# Designing a minibinder for a bacterial transglycosylase SLT domain

The site on this bacterial transglycosylase SLT domain protein poses a problem of mixed chemistry. Tryptophan and tyrosine rings lie beside small alanines on a largely helical surface, with acidic, basic and amide side chains close by. A binder has to cover the nonpolar parts without stranding polar groups away from water.

Target sequence: MGRLPQFAALAAFAFLALAPTGAQACWEEAAKRYGISADLLYAIARVESNLNPLAVNRSHVRRTGSYDIGLMQINSGHLRTLSRHGIREADLFEPCTNIHVGAWLLADSFSRRGATWDAVGAYNAACSQLRGQDCAEARAKYAWRVYRQLPRQRGPRSSSQTVSTVATPGLMSARVSP

Starting minibinder, 78 residues: SIQDDIDFLPFKLNMMKDEYKELKSELKEDPGDKEAKEDLKELLKEVKKNKKKLRKLLEEAGSEDAEEIMSQFDDIKD

Folding the sequences together gives this model.
């Protein structure tokens, strides 16, 4: 009698939306911190590591003397700078730390080149040896791979690809326990 | 595939349009900038090459939208 009406009412209501997991919250937090679209950061991680936080790429070590680490494939050449911010190599296997460092590096590229697809291309194609149109080609190919990972948009593709542009904040110590 | 190239080349040409606008702005501020002049000359040469490639691919694919697609890049010029 009182049990049936009460239980029927309780069973019918929808529960609150599930809270995002720690990894999902990190995309939004890094996006806010560095003024970079969360979709763009996620697309880069898809291209760089297929979302594998344990990814390590040593395929170019003989050519470059460096390797790439984690979700956003942070190049080991950054480790000296990162150590001054209290971030060690082992920390780059933590998803949130890696995402924040990747967002910081991309924001730095945007501050130097504008918030453009060339700046996205520069995240991967530093062009230390490539010059001119060979550099432009490498950057265009990488940017295209990232672009294809973005959610499909209903409106026309913007011919002016102005992503979020904000002042680049200083790198945070973004260590977060699993 | 031919469709992947048809999708890529407009994206690449849009990136080249952004570079074009930047170089035009630099030359407006400093018309005597020899490096920017040379970069613009090389950019326009590459734009022409990529537009020709895109048009050829669109014709090979039988695209009904070829003229509309190509018109997006008419404003990249000397």
């Amino acid at each position: 009698m009182g049990r049936l009406p009460q239980f029927a009412a309780l069973a019918a209501f929808a529960f609150l939306a599930l809270a995002p997991t720690g990894a999902q919250a990190c995309w939004e937090e890094a996006a806010k911190r560095y003024g970079i679209s969360a979709d763009l950061l996620y697309a880069i991680a898809r291209v760089e590591s297929n979302l594998n936080p344990l990814a390590v790429n040593r395929s170019h070590v003989r050519r470059t003397g460096s390797y790439d680490i984690g979700l956003m494939q942070i190049n080991s050449g950054h480790l000296r700078t990162l150590s001054r911010h209290g971030i060690r190599e082992a920390d780059l296997f933590e998803p949130c730390t890696n995402i924040h460092v990747g967002a910081w590096l991309l924001a730095d590229s945007f501050s130097r080149r504008g918030a453009t697809w060339d700046a996205v291309g520069a995240y991967n194609a530093a062009c230390s040896q490539l010059r001119g149109q060979d550099c432009a080609e490498a950057r265009a190919k990488y940017a295209w791979r990232v672009y294809r990972q973005l959610p499909r948009q209903r409106g026309p593709r913007s011919s002016s690809q102005t992503v979020s542009t904000v002042a680049t904040p200083g790198l945070m110590s973004a260590r977060v326990s699993p | 595939s031919i469709q992947d190239d048809i999708d890529f080349l407009p994206f690449k040409l849009n990136m080249m349009k952004d570079e074009y606008k930047e170089l035009k702005s630099e030359l407006k501020e400093d018309p005597g900038d020899k490096e920017a002049k040379e970069d613009l000359k090389e950019l326009l040469k590459e734009v022409k090459k990529n537009k020709k490639k895109l048009r050829k691919l669109l014709e090979e694919a039988g695209s009904e939208d070829a003229e509309e697609i190509m018109s997006q890049f008419d404003d990249i010029k000397d």

All structures and binding outcomes here are computed predictions, and none has been measured.

In the starting model, the binder's first helix sets D7, F8, F11 and M15 against the target, while its K12 forms a salt bridge with target E137. From the second helix, E42 and E46 reach target Q133. Each mutant is made from the running best, initially this design, and compared with it. Replacements always refer to the binder.

## F8D/E46D

F8D/E46D is predicted to weaken binding sharply. Binder F8 lies against target A140, K141 and W144, and E46 against Q133, but the mutant has no reliable placement. Exchanging a ring for a short carboxylate probably costs nonpolar contact, though the shortening at 46 may also matter.

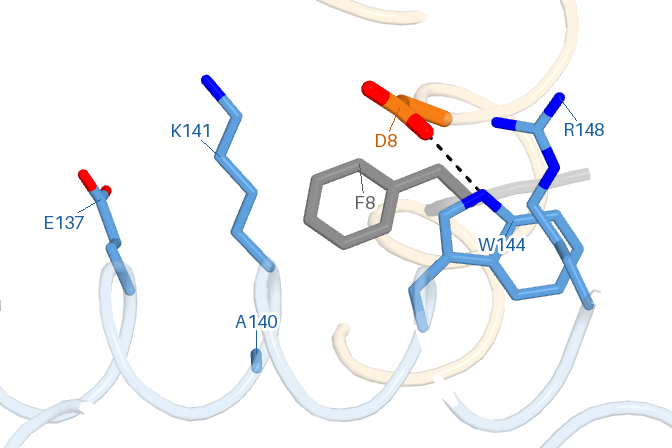
F8D beside target A140, K141 and W144, with the old side chain gray, the new one orange and target residues blue. The close-ups each come from a single predicted structure, whose polar contacts are dashed; some don't hold up in repeat predictions, and the text doesn't count them.

## F11M/E42L

This pair scores far below the running best. Binder F11 sits among target W117, A143, W144 and Y147, and E42 touches Q133; with both replaced, the model cannot settle on a pose. Methionine is hydrophobic, but may lack the flat, rigid face that suits these aromatic neighbours.

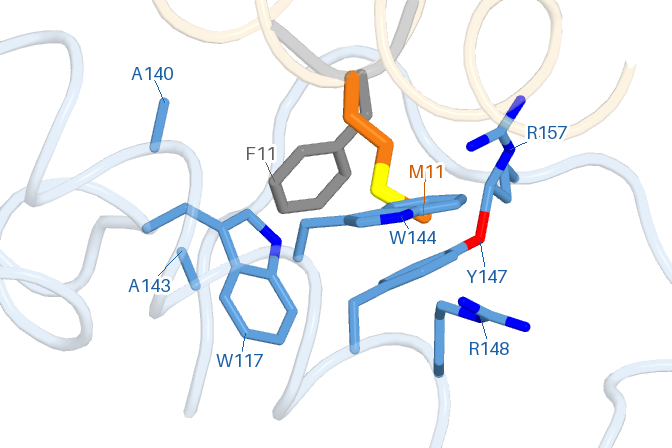
F11M laid onto the earlier pose, near target W117, A143, W144 and Y147.

## F8L/F11Q

With F8L/F11Q, the modelled interface deteriorates severely and no dependable arrangement remains. Both binder rings that meet target W144 are gone. Leucine offers less surface and glutamine brings a polar amide to a nonpolar patch, so either could be responsible.

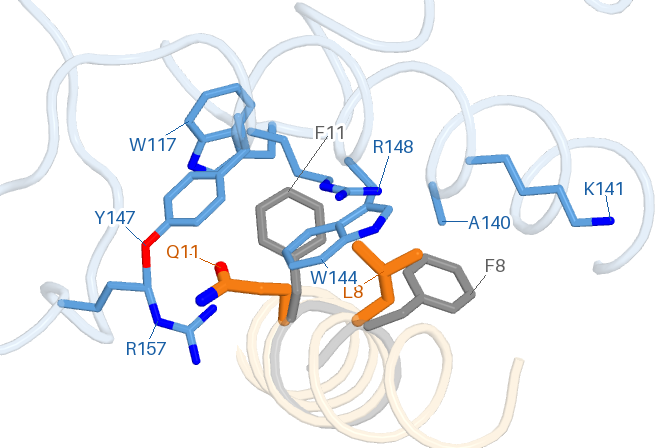
F11Q and F8L laid onto the earlier pose, near target W117, K141, W144 and Y147.

## D4F/F8W/E42K

This mutant ranks far worse, and its position on the target is uncertain. Binder D4, which grazes target W144 and R148, loses its charge, the ring at 8 grows, and the charge beside target Q133 reverses. Extra aromatic surface is evidently no guarantee, although crowding and altered charge cannot be told apart here.

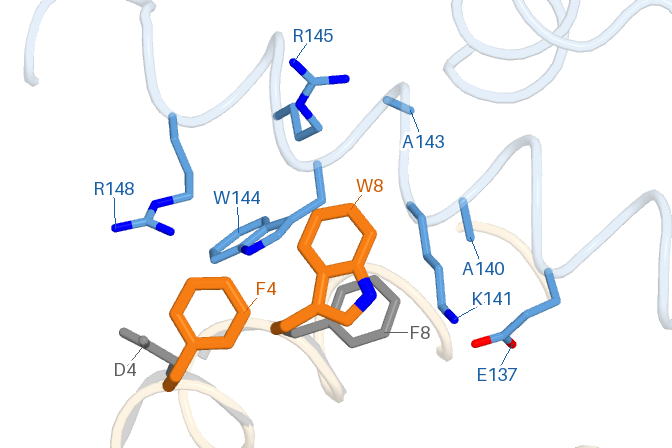
F8W and D4F laid onto the earlier pose, near target K141, W144 and R148.

## D4T/F11G/E46L

By the model, D4T/F11G/E46L is much less likely to bind, and no trustworthy complex emerges. Glycine removes the ring lying among target W117, W144 and Y147 and tends to destabilize helices. That is a plausible main cause, but the acids near target R148 and Q133 disappear too.

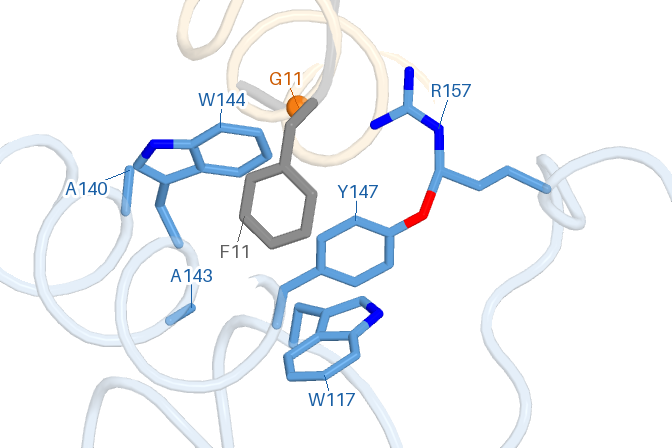
F11G laid onto the earlier pose, near target W117, W144 and Y147.

## F11Y/M15N

F11Y/M15N scores far below the running best, in a shifted pose. Binder Y11 keeps target W144 but leaves W117, A143 and Y147 for A140 and the stretch from P156 to S159, hydrogen bonding to S159. N15 gives up methionine's contacts with target W117, D118, A140 and A143 and also bonds to S159.

Binder D4 gains a salt bridge with target R148, and binder N14 a hydrogen bond to the R157 backbone. These polar gains seem poor compensation for leaving much of the hydrophobic patch.

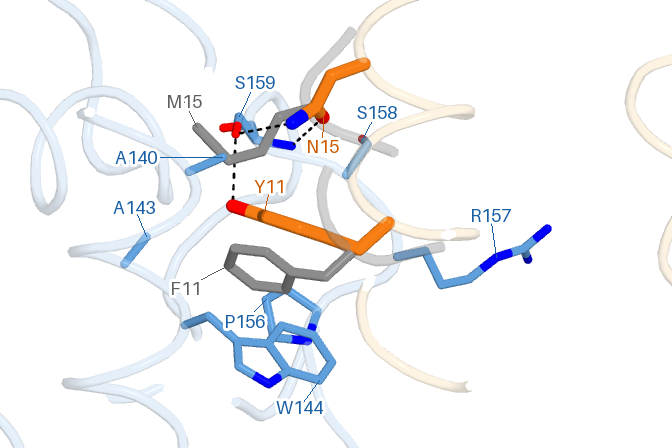
F11Y and M15N with target A140, W144 and P156 through S159.

## F11Y/D18E

A large loss of binding is predicted for F11Y/D18E, which the model cannot place with confidence. Binder D18 only brushes target S159, and glutamate preserves its charge. Suspicion therefore falls on Y11, whose hydroxyl may not fit where phenylalanine meets target W117 and Y147.

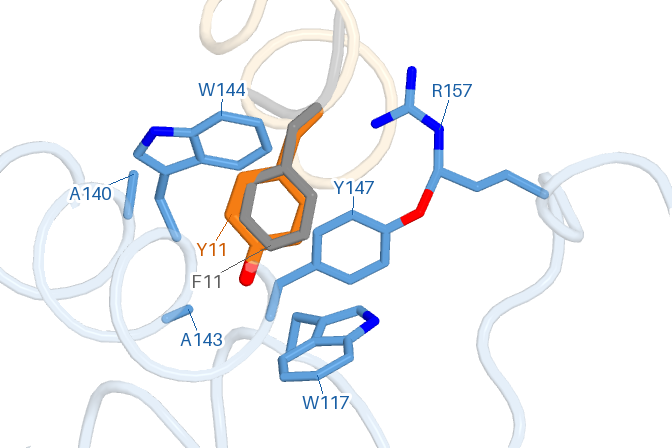
F11Y laid onto the earlier pose, near target W117, W144 and Y147.

## F8Y/E46S

F8Y/E46S is predicted to strengthen binding and becomes the running best. Binder Y8 stays against target W144, though the contacts with A140 and K141 lapse. S46 keeps touching target Q133 and adds a hydrogen bond to it, while binder E42 gains contact with target G132 and a bond to the Q133 backbone.

The short serine may let the second helix settle against this part of the target, but neither replacement is tested alone.

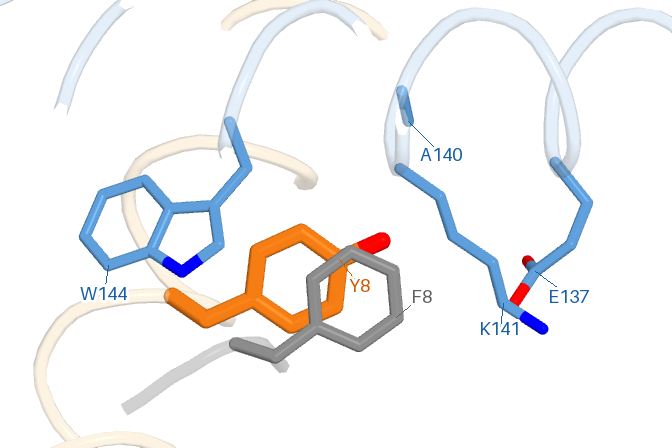
F8Y with target E137, A140, K141 and W144.

## M15S/S46A

This mutant ranks worse than the running best, and the pose moves. Binder S15 hydrogen bonds to target D118 and touches A136, but loses methionine's hold on W117, A140 and A143. A46 still meets target Q133 without a hydroxyl to bond with, and binder E42 loses its backbone bond there. Both helices give something up, so the cost may be shared.

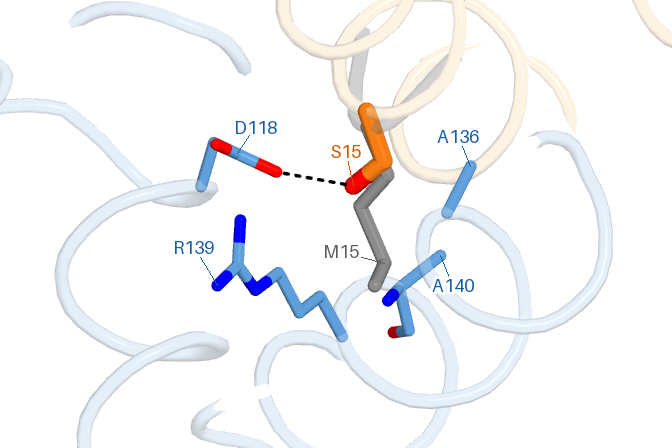
M15S with target D118, A136 and A140, the old binder laid onto the new pose.

## D4E/M15V

The modelled interface deteriorates with D4E/M15V. Binder E4 preserves the salt bridge that D4 makes with target R148 in the running best. V15 retains target W117, D118 and A140 but misses A143, suggesting that valine is too short.

The pose also shifts. Binder K12 and D18 pick up contacts with target A140 and T116, respectively, but E19 approaches the like charge of target D118 and E42 loses its bond to the Q133 backbone.

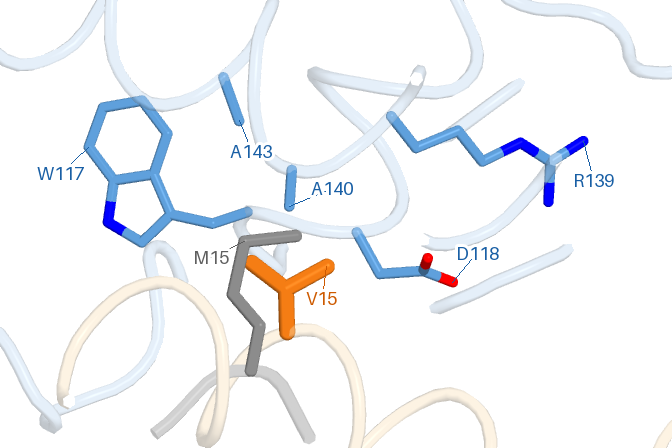
M15V with target W117, D118, A140 and A143.

## I6V/D7P/S46N

I6V/D7P/S46N is far less likely to bind, according to the model, which finds no convincing pose. Binder I6 has no steady contact to lose, but D7 rests on target W144 and S46 bonds to Q133. Proline may distort the helix just before its interface rings, and asparagine may fit poorly in serine's place.

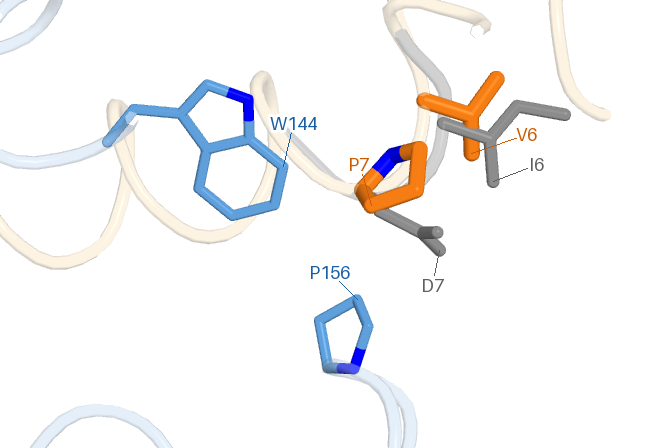
D7P and I6V laid onto the earlier pose, near target W144 and P156.

## Y8D/E35D

This pair ranks far worse and leaves the complex poorly defined. Binder E35 makes no lasting target contact, whereas Y8 lies against target W144. As with F8D, the likely problem is a small charged group replacing a ring.

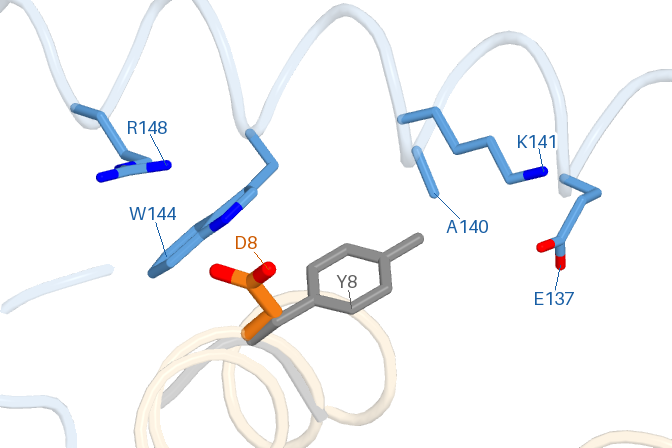
Y8D laid onto the earlier pose, near target A140, K141 and W144.

## N14Y/Q72Y

N14Y/Q72Y is predicted to weaken binding greatly. Neither binder position has a steady target contact beforehand. In the shifted pose, Y14 meets target T168 and P169, Y72 remains unengaged, and binder E42 loses target G132. The new ring may favor a competing arrangement, though these contacts hardly explain so large a drop.

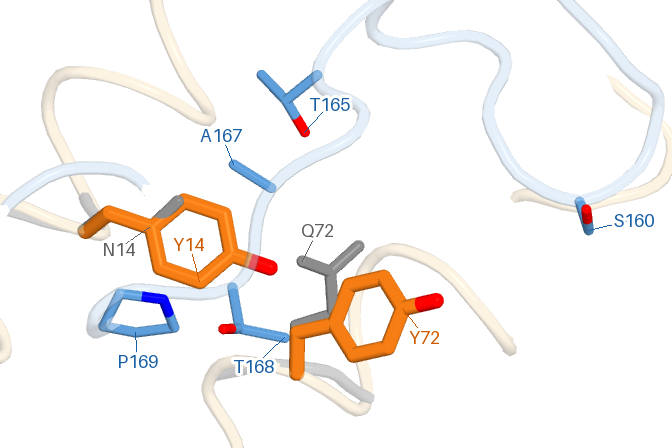
N14Y and Q72Y with target T168 and P169, the old binder laid onto the new pose.

## Y20W/E26K/L58M

Y20W/E26K/L58M scores above the running best and takes its place, retaining Y8 and S46. None of the three binder positions consistently touches the target before or after. The pose shifts, with binder Y8 gaining target K141 and E42 losing target G132. An indirect effect through helix packing or charge is possible, but the contacts do not establish a cause.

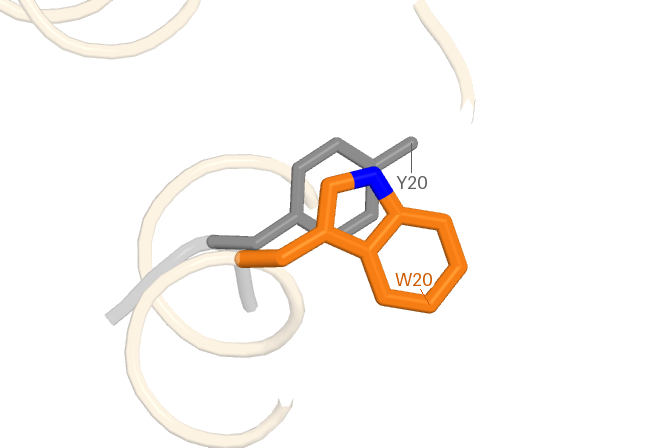
Y20W, with no target residue close enough to be drawn.

## P10V/N50D/R55K

This mutant ranks about level with the running best, which stays in place. Old and new side chains alike lack steady target contacts. A shift in pose gives binder D7 a salt bridge with target R157 and brings binder K12 against target A140, with no clear predicted benefit.

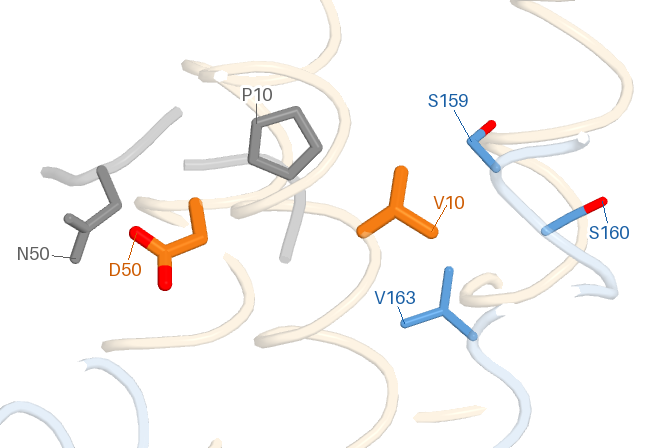
P10V and N50D with target S159, S160 and V163.

## F11I/K17M

With F11I/K17M, predicted binding weakens drastically and the model loses a definite pose. Binder K17 has no steady target contact, which points toward position 11. Branched isoleucine probably cannot reproduce the ring's fit among target W117, A143, W144 and Y147.

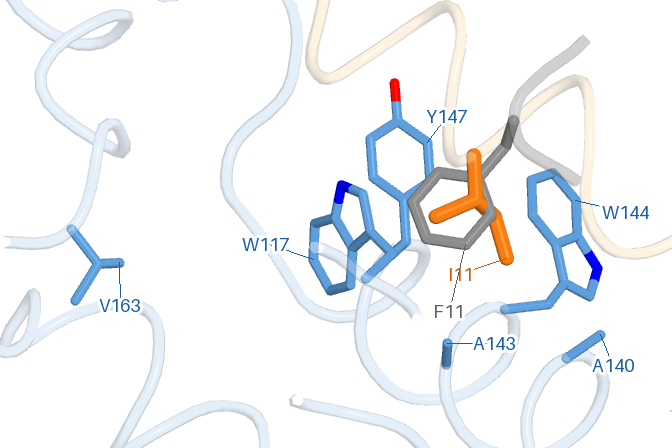
F11I with target W117, A143, W144 and Y147.

## The final design and what the site favors

The overall best carries F8Y/Y20W/E26K/E46S/L58M. It ranks far better than the start, and its interface is predicted with confidence.

Final sequence: SIQDDIDYLPFKLNMMKDEWKELKSKLKEDPGDKEAKEDLKELLKSVKKNKKKLRKLMEEAGSEDAEEIMSQFDDIKD

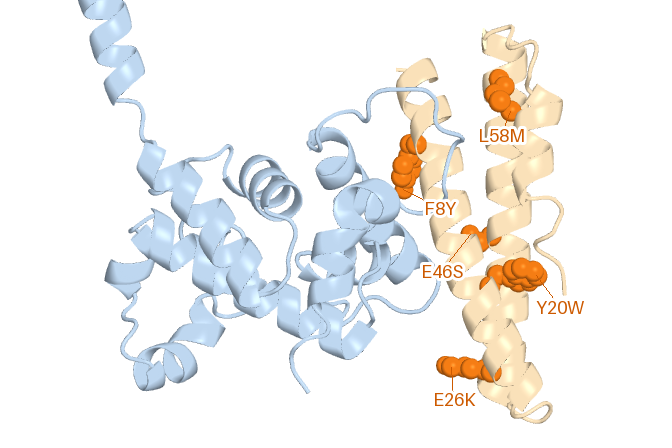
The final complex, with the target pale blue, the binder pale orange and side chains that differ from the start as orange spheres.

The predictions favor a helix presenting two rings and a long hydrophobic side chain. Binder F11 meets target W117, A143, W144 and Y147. Every mutant that replaces it, even with tyrosine, ranks far worse, although each also carries another change. Position 8 suits phenylalanine or tyrosine against target A140, K141 and W144, while mutants with aspartate, leucine or tryptophan there fare badly. M15 spans target W117, A140 and A143, and mutants with shorter side chains there all score lower.

Around this core, binder D7 rests on target W144, K12 pairs with target E137, and N14 touches target Q161. Serine is the best supported choice at binder position 46, beside target Q133, though its hydrogen bond is not seen in the final model.

The predictions argue against proline or glycine in the contact stretch of the first helix, and against trading nonpolar coverage for extra hydrogen bonds. Positions outside the interface are worth varying with care, since such changes accompany both better and much worse predicted binding.